User: What chemical problem does the site on this bacterial Post-SET domain-containing protein pose for a 94-residue minibinder?

Target: MLYPKEYGDDPWFPQAKDFKVVDKNGIEGKGIFCYKSFKKGELLAKIHGEVTQEITQHTLQIDETNHLLDLYFVGYLLHSCNPNVIVDMKNRTVRALRQIKANSFLYMDYASTEDVLYKQFQCSCGSANCRGWIHGKKEKPNNATKTGES

Starting binder: QKKSSSEEDLEKLKYYLSLLAKVYEKVLKKKEETGSVELSDEEYIALYISYVKVRKYSKKVSLKKLSPEQREFLKFFLSQNFKEFMDMIPKKRQ

Computed backbone of the complex, before any changes:
């Protein structure tokens, strides 16, 4: 199991035989590599973590004030504008949005859960529908640079 | 019902503050010796969890119950400079 023993022994917690957190390419950082195939709509795992009121690069939003800190699994989930998983923070589940082939990286759309991102960024997902600049669903983009500033 | 809630929070703050200081010292030594910071998964988890826990429990207790040294460490770890340090290790776009 990817989670520490104090999180419990739920058989639906992510298993090391199915998933691994790995450095993808040194630029995007770590992501989740999936050894197993999944059908569209299939449950990949249930998730758990520490509840905090702070946004970090490893938190996922639960509600207006609470965030789940996960340093073992979904806290490493990469962004894509054409994701292959959806994270349901109400039910604490990860499900396939479409067929996932074995030996693939997992991607979510950060805007599906986050009102405000820890840090907005230029997307490199390469998808045809790529939004370019990634921000949370309730914040303004902050990539605009006013001309004439130093 | 073993200890009061306030007493438990203080003990947790002291514990995580000590852990954060120890892990941070190891990270600094690696940076000084190698010119870069590459953390094992265990080191990264310890650093992040202890940092989050220090921030959590520092809001729940009277800081006057800390030693002068503990208060100085806490001031440093809550600083903007330390937040910026945390942001640079290791890079992950989430």
């Amino acid at each position: 199991m990817l989670y520490p023993k104090e999180y419990g022994d739920d058989p639906w917690f992510p298993q090391a035989k199915d998933f691994k957190v790995v450095d993808k390419n040194g630029i995007e950082g770590k992501g989740i590599f999936c050894y197993k195939s999944f059908k569209k709509g299939e449950l990949l795992a249930k998730i758990h973590g520490e509840v905090t009121q702070e946004i970090t690069q490893h938190t996922l939003q639960i509600d207006e004030t609470n965030h789940l800190l996960d340093l073992y699994f979904v806290g490493y989930l990469l962004h894509s504008c054409n994701p292959n998983v959806i994270v349901d923070m109400k039910n604490r589940t990860v499900r396939a949005l479409r067929q996932i082939k074995a030996n693939s990286f997992l991607y979510m759309d950060y805007a599906s859960t986050e009102d405000v991102l820890y840090k907005q960024f230029q997307c490199s997902c390469g998808s045809a529908n790529c939004r370019g600049w990634i921000h949370g669903k309730k914040e303004k983009p902050n990539n605009a640079t006013k001309t004439g500033e130093s | 019902q073993k200890k009061s809630s306030s007493e438990e929070d203080l003990e947790k703050l002291k514990y995580y503050l000590s852990l954060l200081a120890k892990v941070y010292e190891k990270v600094l030594k690696k940076k000084e010796e190698t010119g870069s910071v590459e953390l094992s998964d265990e080191e990264y988890i310890a650093l992040y969890i202890s940092y989050v826990k220090v921030r959590k429990y520092s809001k729940k207790v009277s800081l006057k119950k800390l030693s002068p040294e503990q208060r100085e460490f806490l001031k440093f770890f809550l600083s903007q400079n330390f937040k910026e340090f945390m942001d640079m290790i290791p890079k992950k776009r989430q």

Advisor: It mixes greasy and polar surfaces. A binder must cover the target's Leu69, Leu71 and Tyr72 while finding partners for nearby Glu50, Glu54, Gln57 and His58. The starting design lays helix 2 across this patch, with helix 4 near the target's Tyr118 and its tail near Lys30 and Tyr110. Nothing here is measured: structures and binding outcomes alike come from computation.

User: What happens with arginine in place of Tyr44, in the binder's helix 2?

Advisor: Predicted affinity is lower than for the starting design. The tyrosine packs against and hydrogen-bonds to the target's His58, whereas the variant has no reliable pose. A flexible cation probably cannot replace that ring. The starting design remains the parent, the best so far.

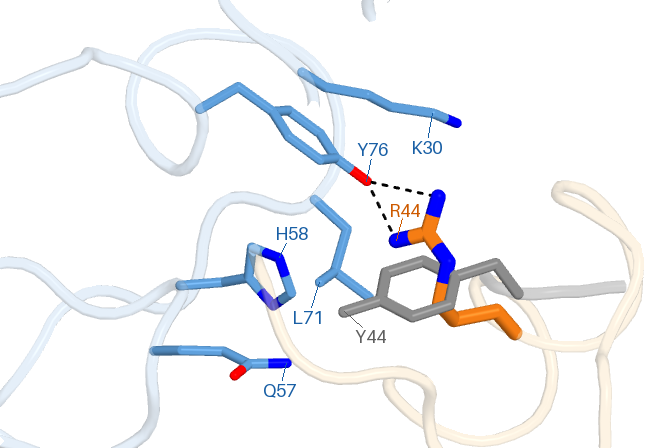
Arginine in place of Tyr44 near target Gln57, His58 and Leu71, with the old side chain gray, the new orange and target residues blue. Dashes in these pictures mark polar contacts in a single prediction; the text goes by what most predictions agree on, which may be fewer bonds.

User: And lysine in place of Ser79, in helix 3?

Advisor: It scores far above the parent and replaces it. Neither residue keeps contact with the target, so the effect is presumably indirect. Elsewhere, binder Val52 gains packing on target Thr52 and Glu54, and binder Lys92 pairs its backbone with that of target Lys30.

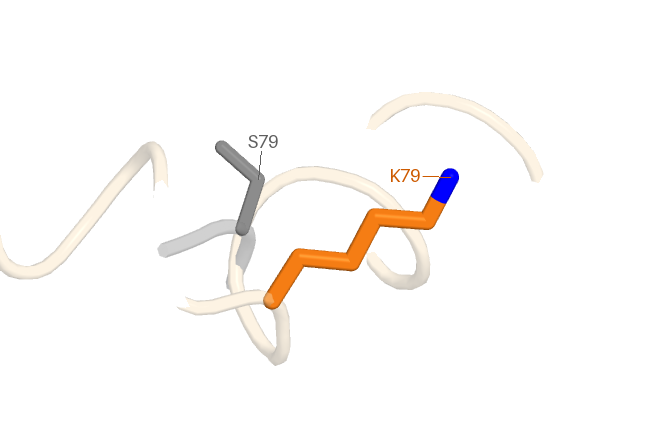
Lysine in place of Ser79, with no target residue close enough to draw.

User: What about arginine in place of both Lys59 and Lys92, with isoleucine in place of Lys91?

Advisor: Predicted affinity is about unchanged, so the parent stays. Ile91 packs on the target's Gln57, Tyr118 and Lys119, but Arg59 trades a salt bridge with target Glu54 for a hydrogen bond to Gln53, and position 92 loses packing. Gains and losses may cancel.

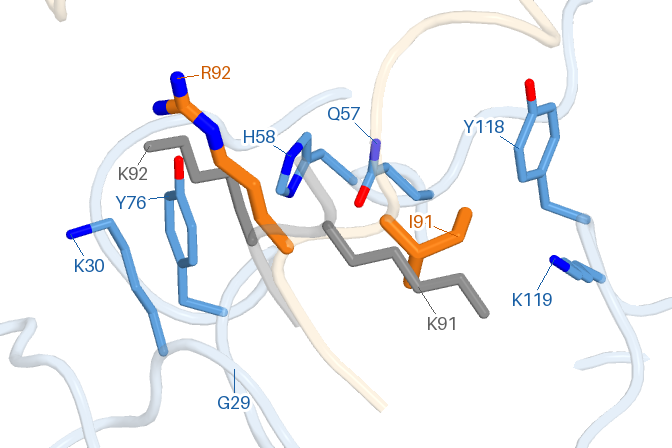
Arginine at 92 and isoleucine at 91, near target Lys30, Gln57 and Tyr118.

User: Phenylalanine in place of Ile45, glutamine in place of Tyr48, and methionine in place of Lys92?

Advisor: The modelled interaction gets weaker. Phe45 still covers the target's Leu71 and Tyr72, but Gln48 loses the tyrosine's contacts with target Thr56 and Gln57, and Met92 loses those with Gln57 and Tyr76. The missing ring is a plausible cause, though it is not isolated.

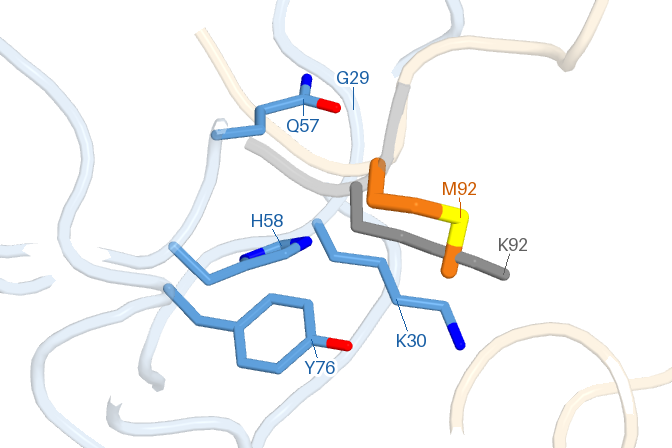
Methionine in place of Lys92, near target Lys30, His58 and Tyr76.

User: How does glutamate in place of Met86 fare, in helix 4?

Advisor: It scores below the parent. Methionine only grazes the target's Tyr118, while glutamate hydrogen-bonds to both Tyr118 and Gln57. The contacts don't explain the drop; perhaps stripping water from a carboxylate costs more than those bonds repay.

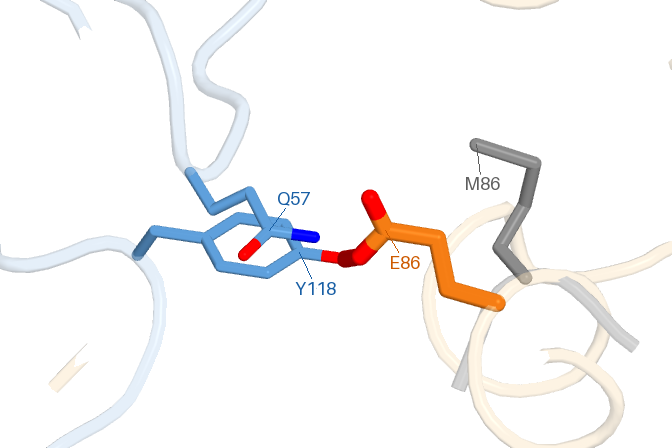
Glutamate in place of Met86, near target Gln57 and Tyr118.

User: Valine in place of Ile45, glutamine in place of Tyr48, and tryptophan in place of Arg93?

Advisor: Predicted affinity falls. The parent's Arg93 hydrogen-bonds to the target backbone at Gln57, Gly75 and Leu77, and to Tyr110. Tryptophan, with fewer donors, keeps none of this, and the binder shifts. Val45 also loses target Tyr72 and Gln48 loses Leu71, so the cost may be shared.

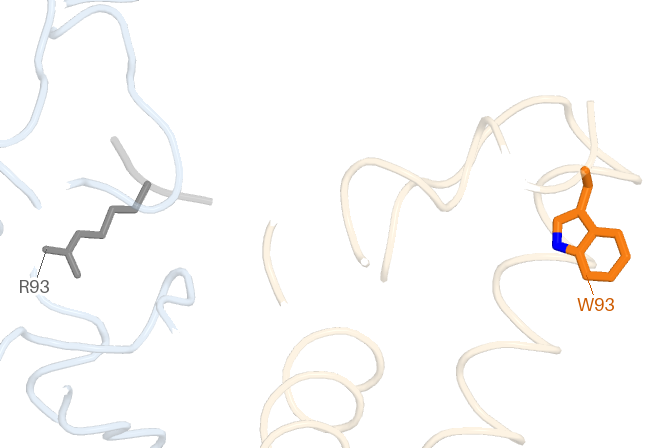
Tryptophan in place of Arg93, with the parent overlaid on the new pose and no target residue near enough to draw.

User: Suppose we put glycine in place of Asp41, tyrosine in place of Lys92, and leucine in place of Arg93?

Advisor: The modelled interaction becomes far weaker, and no dependable pose emerges. Asp41 only brushes the target's Lys30, so suspicion falls more on the tail, where leucine cannot supply arginine's side-chain hydrogen bonds. Glycine might also loosen helix 2.

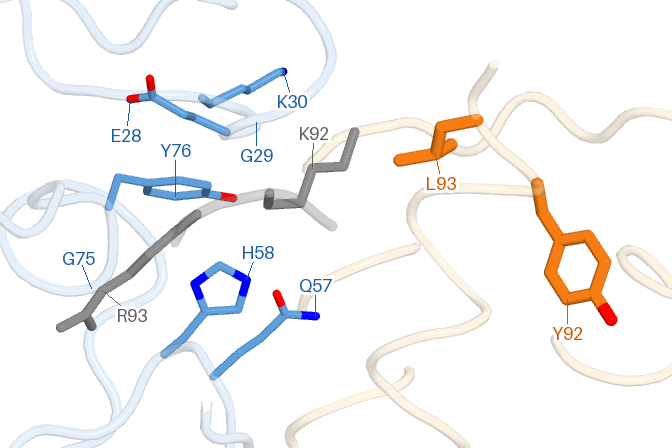
Leucine at 93 and tyrosine at 92, overlaid on the parent's pose near target Lys30, Gln57 and Tyr76.

User: Tyrosine in place of both Lys53 and Asp87, threonine in place of Lys59, and valine in place of Arg93?

Advisor: This variant scores far below the parent. Its placement is uncertain, but it removes the side chains that form salt bridges with target Glu50 and Glu54, a hydrogen bond to Tyr118, and the Arg93 network. Any of these losses could matter.

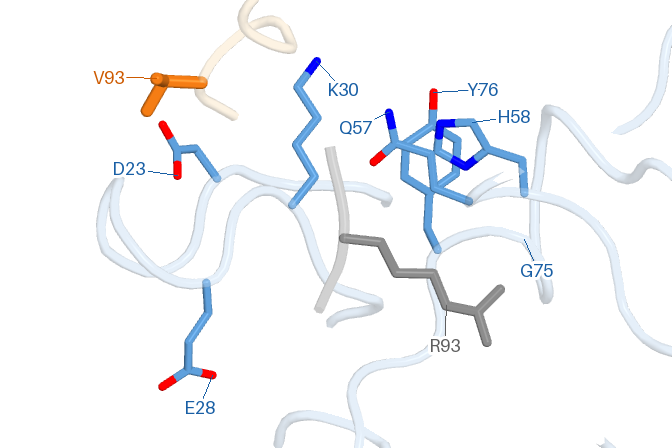
Valine in place of Arg93, overlaid on the parent's pose near target Gln57, Gly75 and Tyr76.

User: Alanine in place of Asp41, leucine in place of Ile45, arginine in place of Lys83, and phenylalanine in place of Gln94?

Advisor: Predicted affinity is much lower, without a trustworthy pose. In the parent, Ile45 covers the target's Leu71 and Tyr72, while Gln94 pairs its backbone with target Glu28 and His79. A bulky ring may not fit there, but the four substitutions cannot be separated.

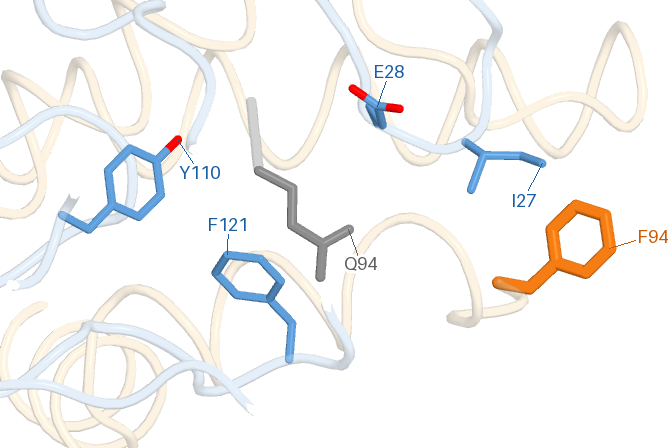
Phenylalanine in place of Gln94, overlaid on the parent's pose near target Glu28, Tyr110 and Phe121.

User: What of arginine in place of both Lys59 and Lys92, and isoleucine in place of both Leu78 and Lys91?

Advisor: The modelled interaction gets stronger, and all four carry forward. Ile91 again packs on the target's Gln57, Tyr118 and Lys119, while Arg59 now keeps the Glu54 salt bridge and Arg92 rests on Lys30. Only Ile78, in helix 3, distinguishes this from the earlier variant that tied. It makes no lasting target contact, so it may adjust the binder's own packing.

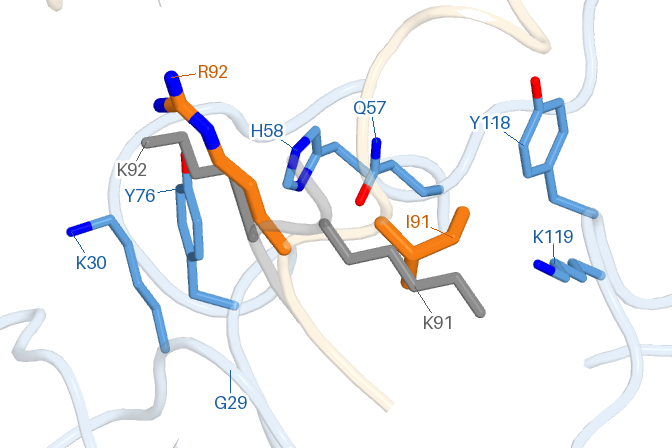
Arginine at 92 and isoleucine at 91, beside target Lys30, Gln57, Tyr118 and Lys119.

User: Phenylalanine in place of Tyr48, serine in place of Val52, tyrosine in place of Arg92, and leucine in place of Arg93?

Advisor: Predicted affinity drops sharply, and the complex has no well-defined arrangement. Phenylalanine lacks the hydroxyl that can bond to target Gln57, serine is a poor cover for target Leu69, and the tail loses both arginines. Helix and tail may suffer together.

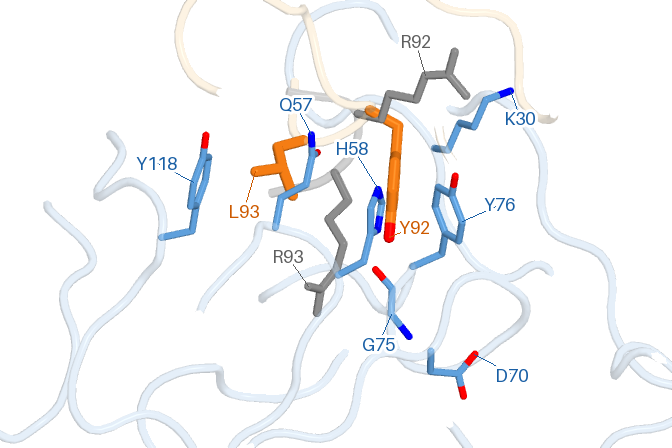
Leucine at 93 and tyrosine at 92, overlaid on the parent's pose near target Gln57, Gly75 and Tyr76.

User: Lysine in place of Glu25, methionine in place of Arg55, and arginine in place of Lys83?

Advisor: This scores above the parent and takes over. Arg83 reaches the target's Tyr118, packing on it and hydrogen-bonding to its backbone. Met55 still lies against target Glu54 without the former salt bridge, and Lys25, in helix 1, stays off the interface. This comparison cannot apportion the credit.

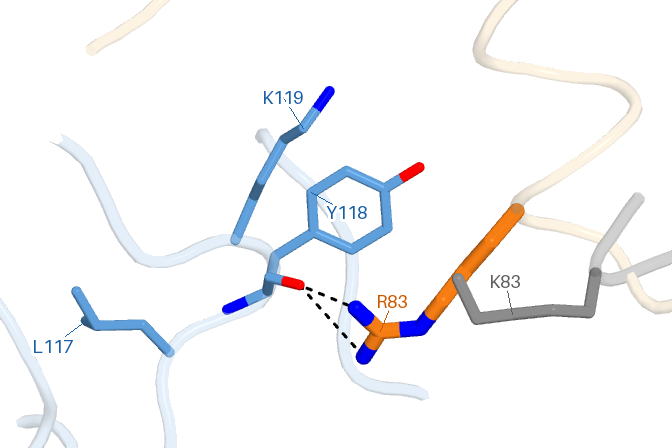
Arginine in place of Lys83, near target Leu117, Tyr118 and Lys119.

User: Valine in place of Tyr48, with glutamate in place of both Gln70 and Met86?

Advisor: The modelled interaction weakens greatly. Val48 keeps the target's Leu69 and Leu71 but no longer reaches Thr56 or His58. Glu70 makes no steady contact, and Glu86, already unfavorable alone, again bonds to target Tyr118. The smaller side chain at 48 probably adds to that cost.

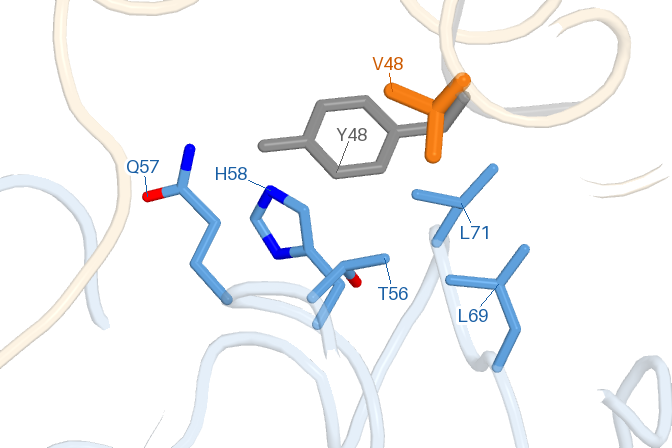
Valine in place of Tyr48, among target Thr56, His58, Leu69 and Leu71.

User: Isoleucine in place of Met55, glutamate in place of Arg59, serine in place of Asp87, and alanine in place of Gln94?

Advisor: Predicted affinity is far lower. Ile55 still touches the target's Glu54, but Glu59 loses its salt bridge there and may be repelled. Ser87 gives up a salt bridge with target Lys119, and Ala94 loses the backbone pairing with target Glu28 and His79.

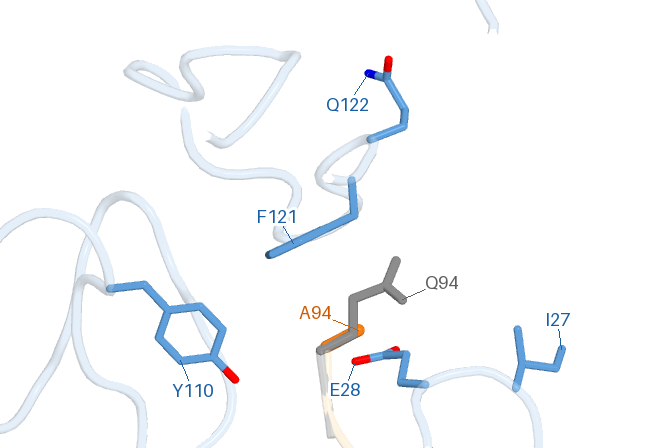
Alanine in place of Gln94, near target Glu28, Tyr110 and Phe121.

User: Lysine in place of both Tyr48 and Gln94, threonine in place of Arg92, and glutamine in place of Arg93?

Advisor: It scores well below the parent, by a large margin. No credible pose remains to inspect. Lys48 would bring charge to the target's leucines, and Gln93, although polar, is probably too short to reproduce arginine's bonds.

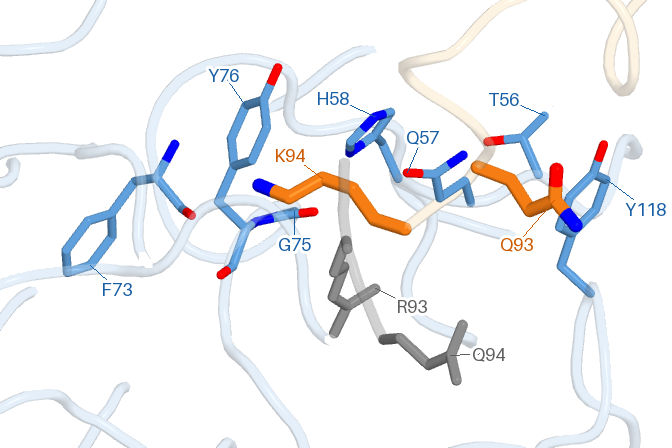
Glutamine at 93 and lysine at 94, overlaid on the parent's pose near target Gln57, Gly75 and Tyr76.

User: Alanine in place of Ile49, leucine in place of Val52, histidine in place of Phe82, and glycine in place of Arg83?

Advisor: The modelled interaction is much weaker. Leu52 keeps valine's partners, but Ala49 lets go of target Leu71 and Gly83 of target Tyr118. Position 82 contacts the target in neither form, though histidine there, like the glycine, could destabilize helix 4.

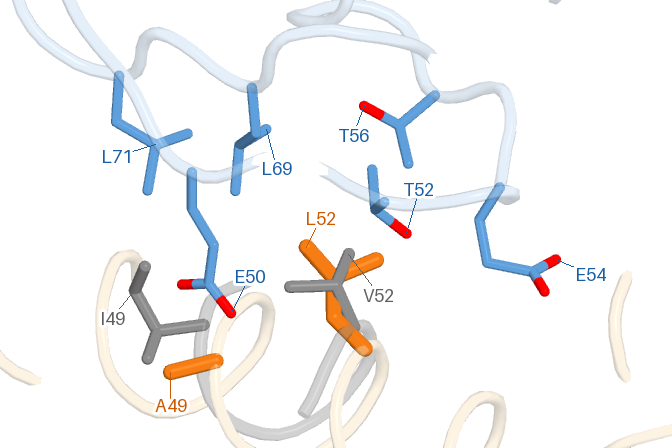
Leucine at 52 and alanine at 49, near target Thr52, Leu69 and Leu71.

User: Serine in place of Arg59, tryptophan in place of Arg83, isoleucine in place of Arg93, and phenylalanine in place of Gln94?

Advisor: Predicted affinity falls steeply. Trp83 packs on the target's Thr56 and Tyr118, but Ser59 loses Gln53 and Glu54, and the tail's hydrogen bonds give way as the binder shifts. Added hydrophobic bulk seems a poor exchange for those polar contacts.

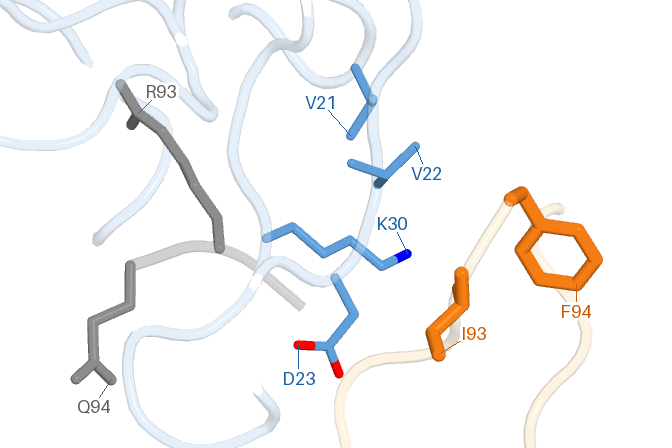
Isoleucine at 93 and phenylalanine at 94 near target Asp23 and Lys30, with the parent overlaid on the new pose.

User: And lysine in place of Arg83?

Advisor: It scores about level with the parent, which is kept. Lysine makes the same packing and backbone hydrogen bond with target Tyr118. Either cation seems to serve, suggesting that the earlier gain owes more to the binder's Lys25 or Met55.

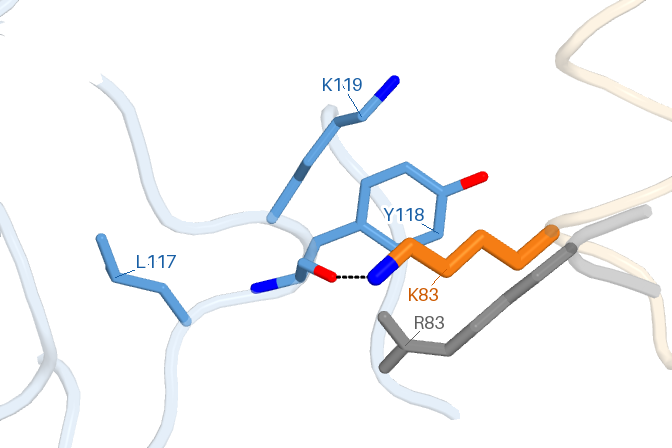
Lysine in place of Arg83, near target Leu117, Tyr118 and Lys119.

User: Which design comes out best, and what does this target want?

Advisor: The best carries Lys25, Met55, Arg59, Ile78, Lys79, Arg83, Ile91 and Arg92. Its predicted affinity is far higher than the starting design's, and its interface is modelled with confidence.

Final binder: QKKSSSEEDLEKLKYYLSLLAKVYKKVLKKKEETGSVELSDEEYIALYISYVKVMKYSRKVSLKKLSPEQREFLKFFIKQNFREFMDMIPIRRQ

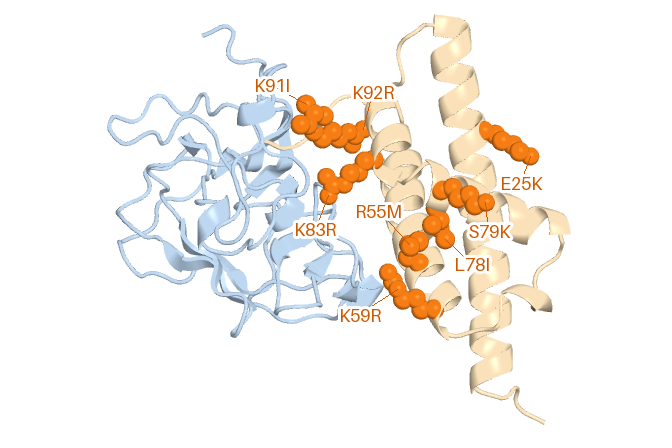
The final complex, with the target pale blue, the binder pale orange and the changed side chains as orange spheres.

The predictions favor tyrosines at binder positions 44 and 48 against target His58, and hydrophobic side chains at 45, 49 and 52 over the target's leucine patch. Around these, they favor cations at 53 and 59 for target Glu50 and Glu54, arginine or lysine at 83 for Tyr118, and aspartate at 87 for Lys119. In the tail, Arg93 supplies hydrogen bonds to the target backbone, flanked by backbone pairing from 92 and Gln94. Away from the interface, Ile78 and Lys79 also help.

They disfavor arginine at 44 and glutamate at 86. Replacing Tyr48, Arg93 or Gln94 also accompanies lower predicted affinity every time, although those positions only ever change alongside others.